# Designing a minibinder against a Streptomyces M23 family metallopeptidase

Target sequence: MSHETAHERTTRRRAGAGAGAGAGAGAWSTLLLCLMSTLLATAWTTAPRAAPGPPAPEDPVPALGRAWPVGLRPLVVRAWEPPPTPYARGHRGVDLSAPPGSPVRAVASGRVSFAGRVAGRGVIAVDLSATGDPPLRTTYEPVRASVKKGDEVTAGTILGTLEASPSHCPTACLHWGLRRGETYLDPLSLLPPWLLRRGPSRLLSVPE

Starting binder: MEKLTVKLIIYIDKKGKELSAEIQVYDEDGNIIHWEEFDDPDEGKKEFKKMVKNGEIVEEKVLKDYKIYIAEIQ

Predicted complex (target, then binder):
């Protein structure tokens, strides 16, 4: 815990920009490039094996969510993208498109653990019921809260309304996060498959 | 009334070049409530200054792979 518990890493993607790309550009060159590619490949396969990826998250995120935080099936403007190394950029949440003023809803049952402002943005955190110790915590921003710390909520309970904020998106977007302790998790993992593929939003057939 | 802790993390390479930044905000109980990542560390610094313009920087560390600035805000 205090050591950043950097365990585990599972990757079978050897993108090896070195491996693949090297074969393309200088395949007929020297074996030296292959040796450099080998170094890169080992860095990718074992690189940051212990960095942030704490070993604790063998537990899957339970799909206990029963509502999107905005809309019925909002556009995911920016997906969750865990950083591949401690130095690398990532995206530790999901950005969902919605107009300013849209209702923002709790995705699952829990208790509001924070509702306040951070540098002019409204932030809400909800600790999810029956998800262990520490509990799963969802975060929602920017949201003008209509709830307060200590309130109990269920899936679909309105937490507040989406504020206009260009800091995360070119238009209004909800930044939705999920964390257990020090581990960032993909908040879409809370949603069961049937909610992710909700009917009228499917491309299969729009009744026209 | 709630006192918040804001941490700016600037990731650096071995030559000291700044690569990227992250801001983390914690509540009084030490739980994270907000975070933001920056491809351009100067944008991270700008946002940090905006968050703490009336706050007080209480800690500054330079480590092997990063610099950390910690401030408290109200």
């Amino acid at each position: 815990m205090s050591h950043e518990t950097a365990h585990e890493r599972t990757t079978r993607r050897r993108a090896g920009a070195g491996a693949g790309a090297g074969a393309g550009a200088g395949a007929w060159s020297t074996l030296l490039l292959c040796l450099m590619s080998t170094l890169l490949a080992t860095a990718w396969t074992t690189a940051p094996r212990a960095a942030p990826g704490p070993p604790a998250p063998e537990d899957p995120v339970p799909a206990l969510g029963r509502a999107w935080p905005v809309g019925l099936r909002p556009l995911v403007v920016r997906a969750w993208e865990p950083p591949p190394t401690p130095y690398a950029r990532g995206h530790r949440g999901v950005d969902l498109s919605a107009p300013p003023g849209s209702p923002v809803r709790a995705v699952a049952s829990g208790r509001v653990s924070f509702a306040g402002r951070v540098a002019g943005r409204g932030v809400i955190a909800v600790d999810l019921s029956a998800t262990g110790d520490p509990p799963l915590r969802t975060t929602y921003e920017p949201v003008r809260a209509s709830v307060k710390k200590g309130d109990e909520v269920t899936a679909g309970t309105i937490l507040g309304t989406l504020e206009a904020s260009p800091s995360h998106c070119p238009t209004a977007c909800l930044h939705w996060g999920l964390r257990r302790g020090e581990t960032y998790l993909d908040p879409l993992s809370l949603l069961p498959p049937w909610l992710l593929r909700r009917g009228p939003s499917r491309l299969l057939s729009v009744p026209e | 009334m709630e006192k918040l802790t804001v941490k700016l993390i600037i990731y650096i390479d071995k030559k000291g070049k700044e690569l990227s930044a992250e801001i983390q905000v914690y509540d009084e109980d030490g739980n994270i409530i907000h975070w933001e990542e920056f491809d351009d560390p100067d944008e991270g610094k700008k946002e940090f200054k905006k968050m703490v313009k009336n706050g007080e920087i209480v800690e500054e560390k330079v480590l092997k792979d990063y610099k950390i600035y910690i401030a408290e805000i109200q």

Every structure and binding outcome described here was predicted by computation, and none was measured.

## The binder's second and third strands

The first step, Q24S+V25A, was expected to reduce affinity. Both substitutions shortened side chains on the binder's second strand. Neither this variant nor the starting design could be placed reliably on the target, so contacts offered no explanation, and the start remained the incumbent.

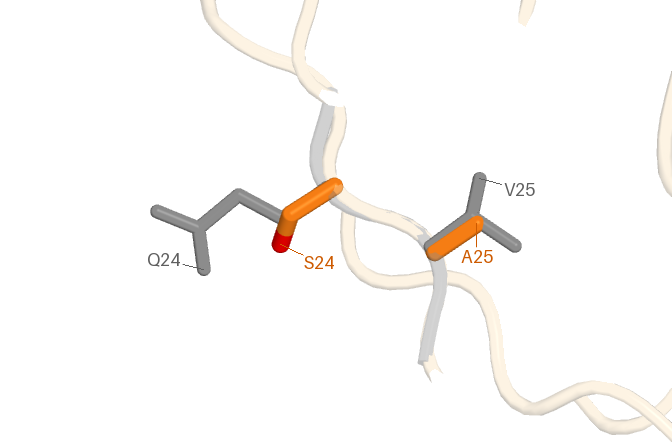
Q24S+V25A, with no target residue near enough to draw; close-ups show old side chains in gray, new ones in orange and target residues in blue. Only one of the repeated predictions is pictured each time, with dashes for its possible hydrogen bonds; the text goes by what most predictions agree on, which may be fewer bonds.

Q24L+N31G+E36Y was also expected to reduce affinity and was dropped. It altered the second strand, the following loop and the third strand, but the binding mode stayed too uncertain to interpret.

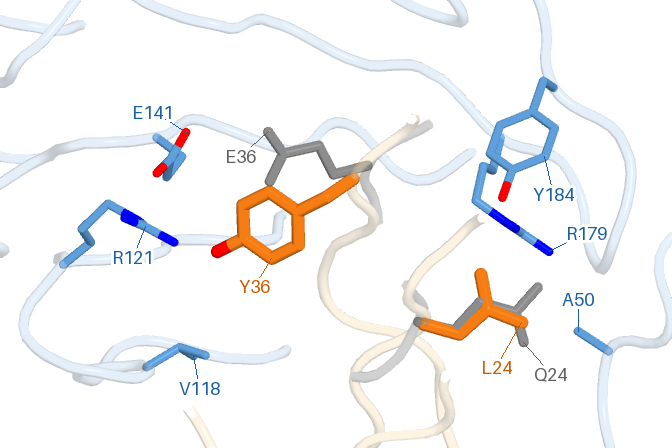
Q24L and E36Y, with target residues including V118, R121 and E141.

S20R+W35Y was expected to enhance affinity greatly and became the incumbent. The binder now had a credible pose. On its second strand, R20 hydrogen-bonded to the backbone of target Y87 and lay against target R89. On its third, Y35 packed against target R92 and H175, hydrogen-bonding to the backbone of the former and to the latter. Arginine reaches farther than serine, and tyrosine offers a hydroxyl that tryptophan lacks, so either may have helped anchor the binder.

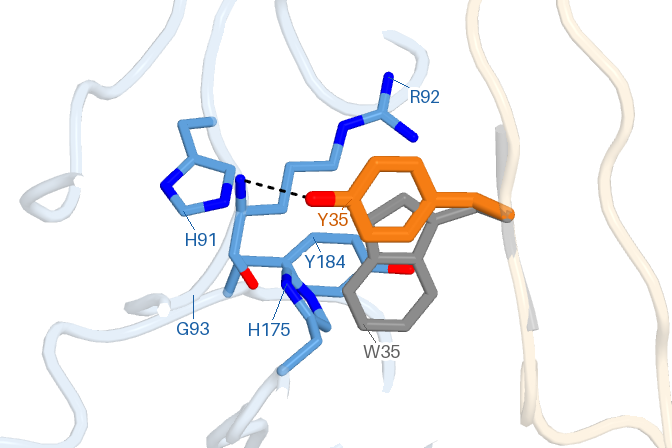
W35Y, with target R92, H175 and Y184.

## The loop facing target R137 and R179, and the strands beside it

With I12L+I32E+Y66R, affinity was expected to rise, and all three were carried forward. The binder's I32 had hydrogen-bonded to target R179 through its backbone. E32 instead formed a salt bridge with R179, hydrogen-bonded to target Y184 and packed against both. Binder L12 only grazed target Y87, while R66 gave up the old tyrosine's packing there. As the pose shifted, binder D27 reached target F114 and Y35 lost its hydrogen bond to target H175. The new charge pair was a plausible source of the gain, though it was not tested alone.

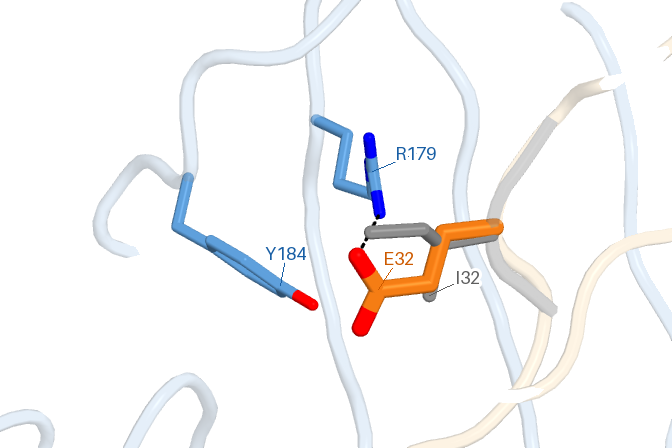
I32E, with target R179 and Y184.

N31R+V58T left predicted affinity about the same and was not kept. Like the asparagine before it, binder R31 packed against target R137. It added a salt bridge to target D127, but also put two positive charges close together, and binder D27 slipped off target F114. These effects may have cancelled. Binder position 58 made no lasting contact in either form.

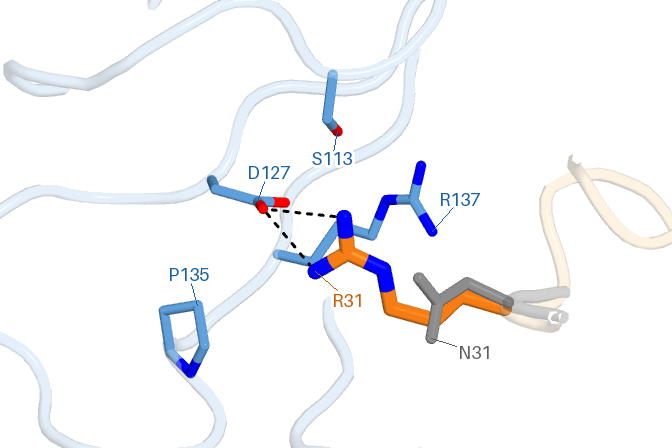
N31R, with target D127 and R137.

## Around the target's P86–R92 loop

For E22R+I70V, little change in affinity was expected, and the incumbent stayed. Binder E22 had formed a salt bridge with target R92. R22 brought a like charge near that residue, but packed on target Y87 and hydrogen-bonded to the backbones of P86 and Y87. The shifted binder lost R20's bond to target A88 and E37's bonds to target R89 and G90. Position 70 stayed off the interface. The new contacts apparently offset the losses, suggesting that position 22 did not need to be acidic.

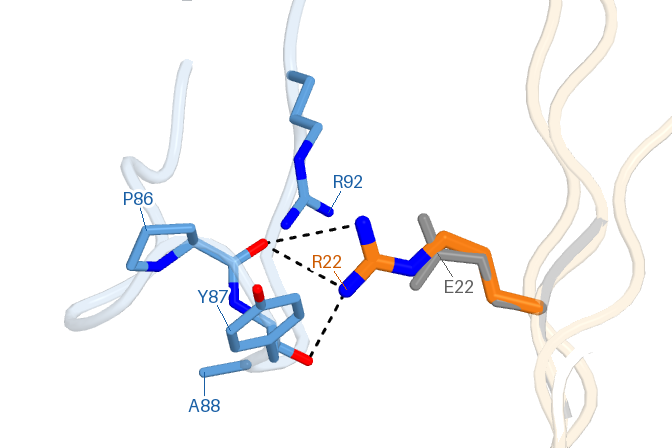
E22R, with target P86, Y87, A88 and R92.

E37R+F38N+E56Q was expected to reduce affinity and was set aside. Binder E37 had paired with target R89 and hydrogen-bonded to the backbone of target G90. R37 lost both bonds and set a positive charge beside R89, a likely cost on this arginine-rich loop. Binder N38 lost the phenylalanine's faint contact with R89, and position 56 had no steady partner. The pose also moved, breaking the salt bridge from binder E22 to target R92.

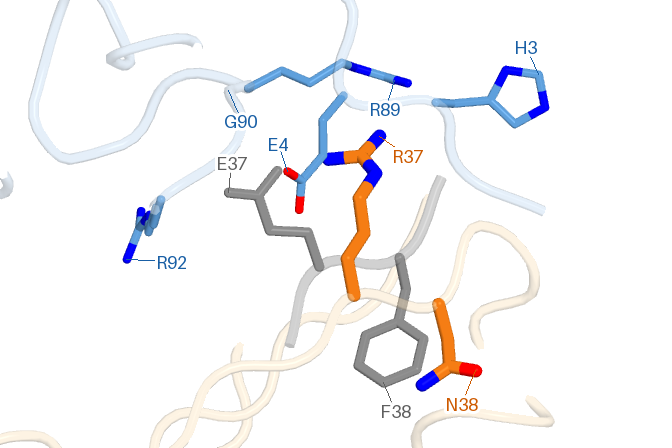
E37R and F38N, with target R89, G90 and R92.

## Contacts at target F114, A119 and R137

A large drop in affinity was expected from I33W+M51F, which was discarded. Binder I33, on the third strand, had packed against target F114, and M51, on the helix, against target A119. With both replaced by aromatics, the model no longer found a reliable pose. One or both rings may have been too bulky for these contacts.

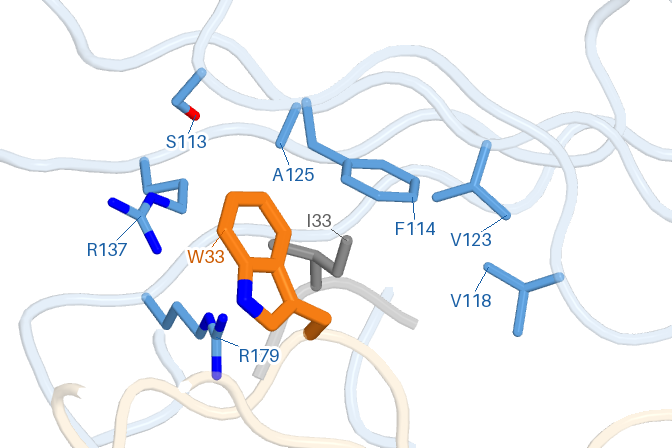
I33W, with target residues including F114, V118 and V123.

N31Y+F38D was expected to lower affinity, so the incumbent held. Binder Y31 still packed on target R137, and D38 brushed target R89 as the phenylalanine had, without forming a salt bridge. The pose shifted, but the nearly unchanged contacts did not account for the decline.

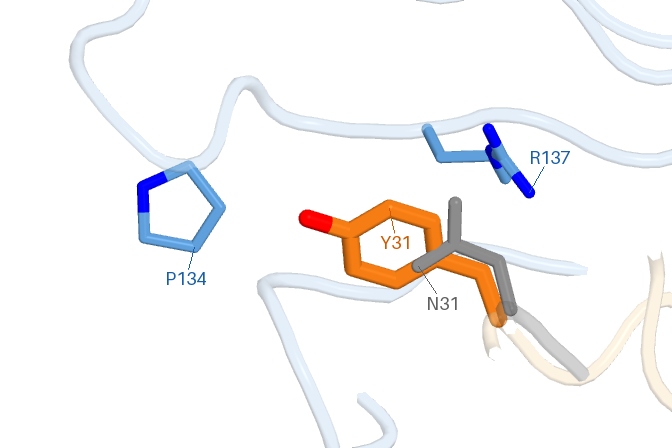
N31Y, with target P134 and R137.

## Binder side chains at target Y87, R92 and F114

R20L+Y35N+E60H was expected to reduce affinity sharply and was rejected. Binder R20 had hydrogen-bonded to the backbones of target Y87 and A88, which a leucine side chain cannot do, and L20 scarcely reached Y87. Binder N35 kept some packing on target R92 but lost the tyrosine's bond to its backbone and its packing on target H175 and Y184. Binder H34 also came off target R121, while position 60 had no steady contact. Weakening two anchors at once probably explained the loss.

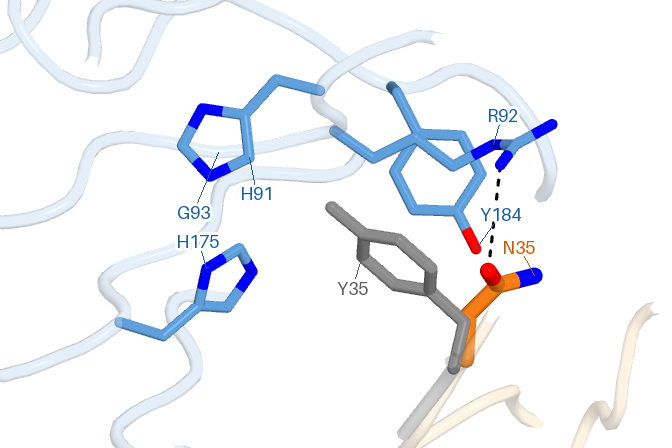
Y35N, with target R92, H175 and Y184.

For L4Y+D27S, the expectation was much weaker binding, and neither substitution was kept. On the binder's first strand, Y4 retained the leucine's packing on target F114, added target V118 and hydrogen-bonded to the backbone of target R117. Binder S27 still touched F114, but E2 lost its contact there as the pose moved. The larger ring may have displaced the binder, although removing the charge at position 27 could also have mattered.

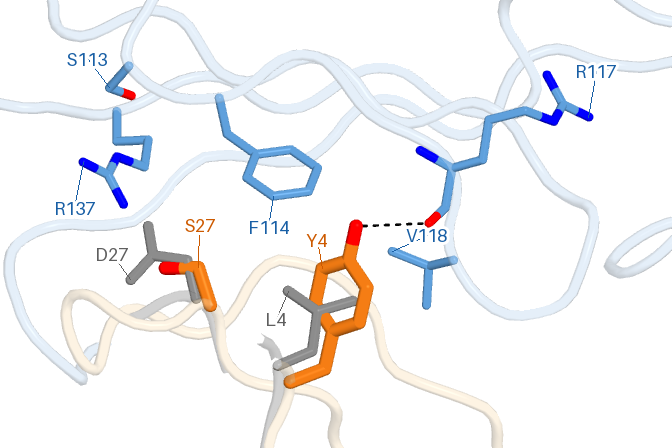
L4Y+D27S, with target F114, R117, V118 and R137.

Y35I+D39Q was expected to reduce affinity and went no further. Binder I35 packed on target R92 and Y184 but lost the tyrosine's hydrogen bond and its contact with target H175. Neutral Q39 could not keep the aspartate's salt bridge to target R89, and binder E37 lost its bridge to R89 too. Binder E32 gave up packing on Y184 and gained a backbone hydrogen bond to target R137, which apparently did not compensate.

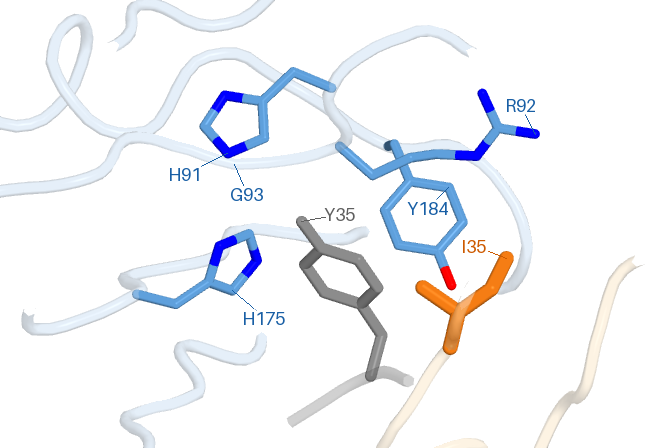
Y35I, with target R92, H175 and Y184.

## Target R179, Y87 and the F114 patch

Under E32M+E60G, affinity was expected to fall, leaving the incumbent in place. Binder M32 packed on target Y184 and bonded to target R179 through its backbone, but the glutamate's salt bridge and its hydrogen bond to Y184 were gone. This fitted a preference for an acid at position 32. Position 60 made no steady contact, though glycine could have destabilized the binder's fourth strand.

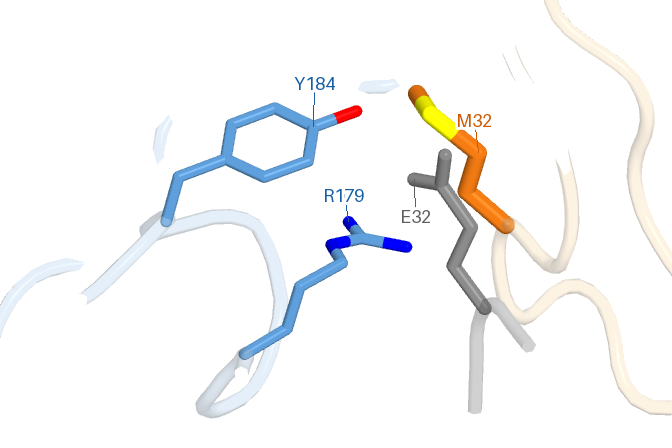
E32M, with target R179 and Y184.

Y11V+E22Q was expected to enhance affinity substantially and became the incumbent. Binder Y11 had packed on target Y87, whereas V11 hardly reached it. Binder Q22 traded the salt bridge with target R92 for packing on Y87 and a hydrogen bond to the backbone of target P86. In the shifted pose, binder I9 also met Y87. Binder Y35 hydrogen-bonded to R92 itself instead of its backbone and left target H175, and R20 lost its bond to target A88.

The smaller valine may have let Y87 settle against the binder's sheet, while glutamine reached the loop much as arginine had, without the like charge. Their contributions were not separated.

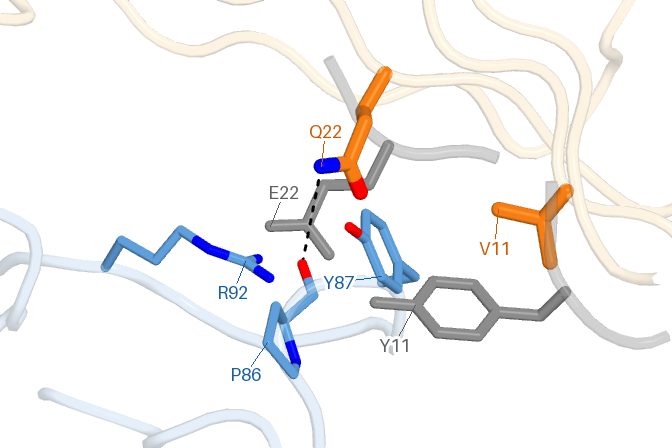
Y11V+E22Q, with target P86, Y87 and R92.

L4W+E60M was expected to weaken binding greatly and was not adopted. Binder W4 spread beyond the leucine's contact with target F114 onto R117 and V118. The pose moved, and binder E2 lost both its packing on F114 and its salt bridge to target K149. Binder M60 lost the glutamate's marginal contacts with target W28 and L31. As with tyrosine, a large ring at position 4 seemed to add contacts at a neighbor's expense.

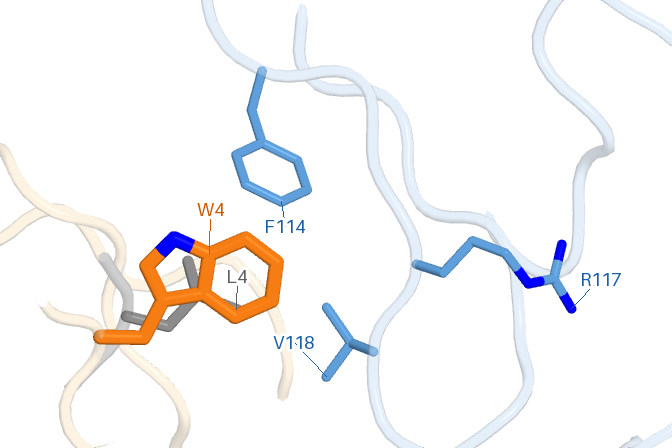
L4W, with target F114, R117 and V118.

## The resulting interface

The best design carried Y11V+I12L+S20R+E22Q+I32E+W35Y+Y66R. It had a confidently modelled interface and was expected to bind far more strongly than the start.

Final binder: MEKLTVKLIIVLDKKGKELRAQIQVYDEDGNEIHYEEFDDPDEGKKEFKKMVKNGEIVEEKVLKDRKIYIAEIQ

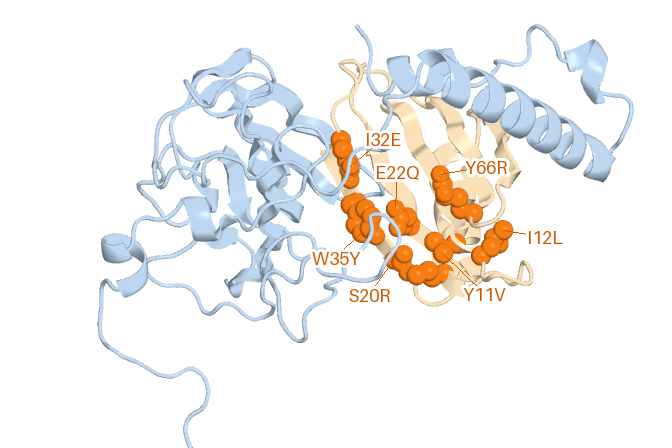
The final complex, with the target in pale blue, the binder in pale orange and side chains that differ from the start as orange spheres.

At the target's P86–R92 loop, the predictions favored binder side chains able to hydrogen-bond: R20 and Q22 to the loop's backbone, and Y35 to R92. Target Y87 was packed by binder I9, Q22 and R66, with a small valine at position 11.

The target's basic residues mostly paired with binder acids. In the final model, E32 met target R179, E37 met R92, D39 met R89, E36 met R121 and D27 met R137, while E2, E28 and D29 surrounded target K149. Binder H34 added hydrogen bonds to target R121 and E141. The hydrophobic contacts favored moderate aliphatic side chains, with binder L4 and I33 on target F114, V25 on V118 and M51 on A119.

The predictions argued against large aromatics at binder positions 4, 33 and 51, against replacing R20 or Y35 with shorter side chains, and against losing the acids at 32, 37 and 39. Since substitutions always came in combination, each of these preferences remains an inference.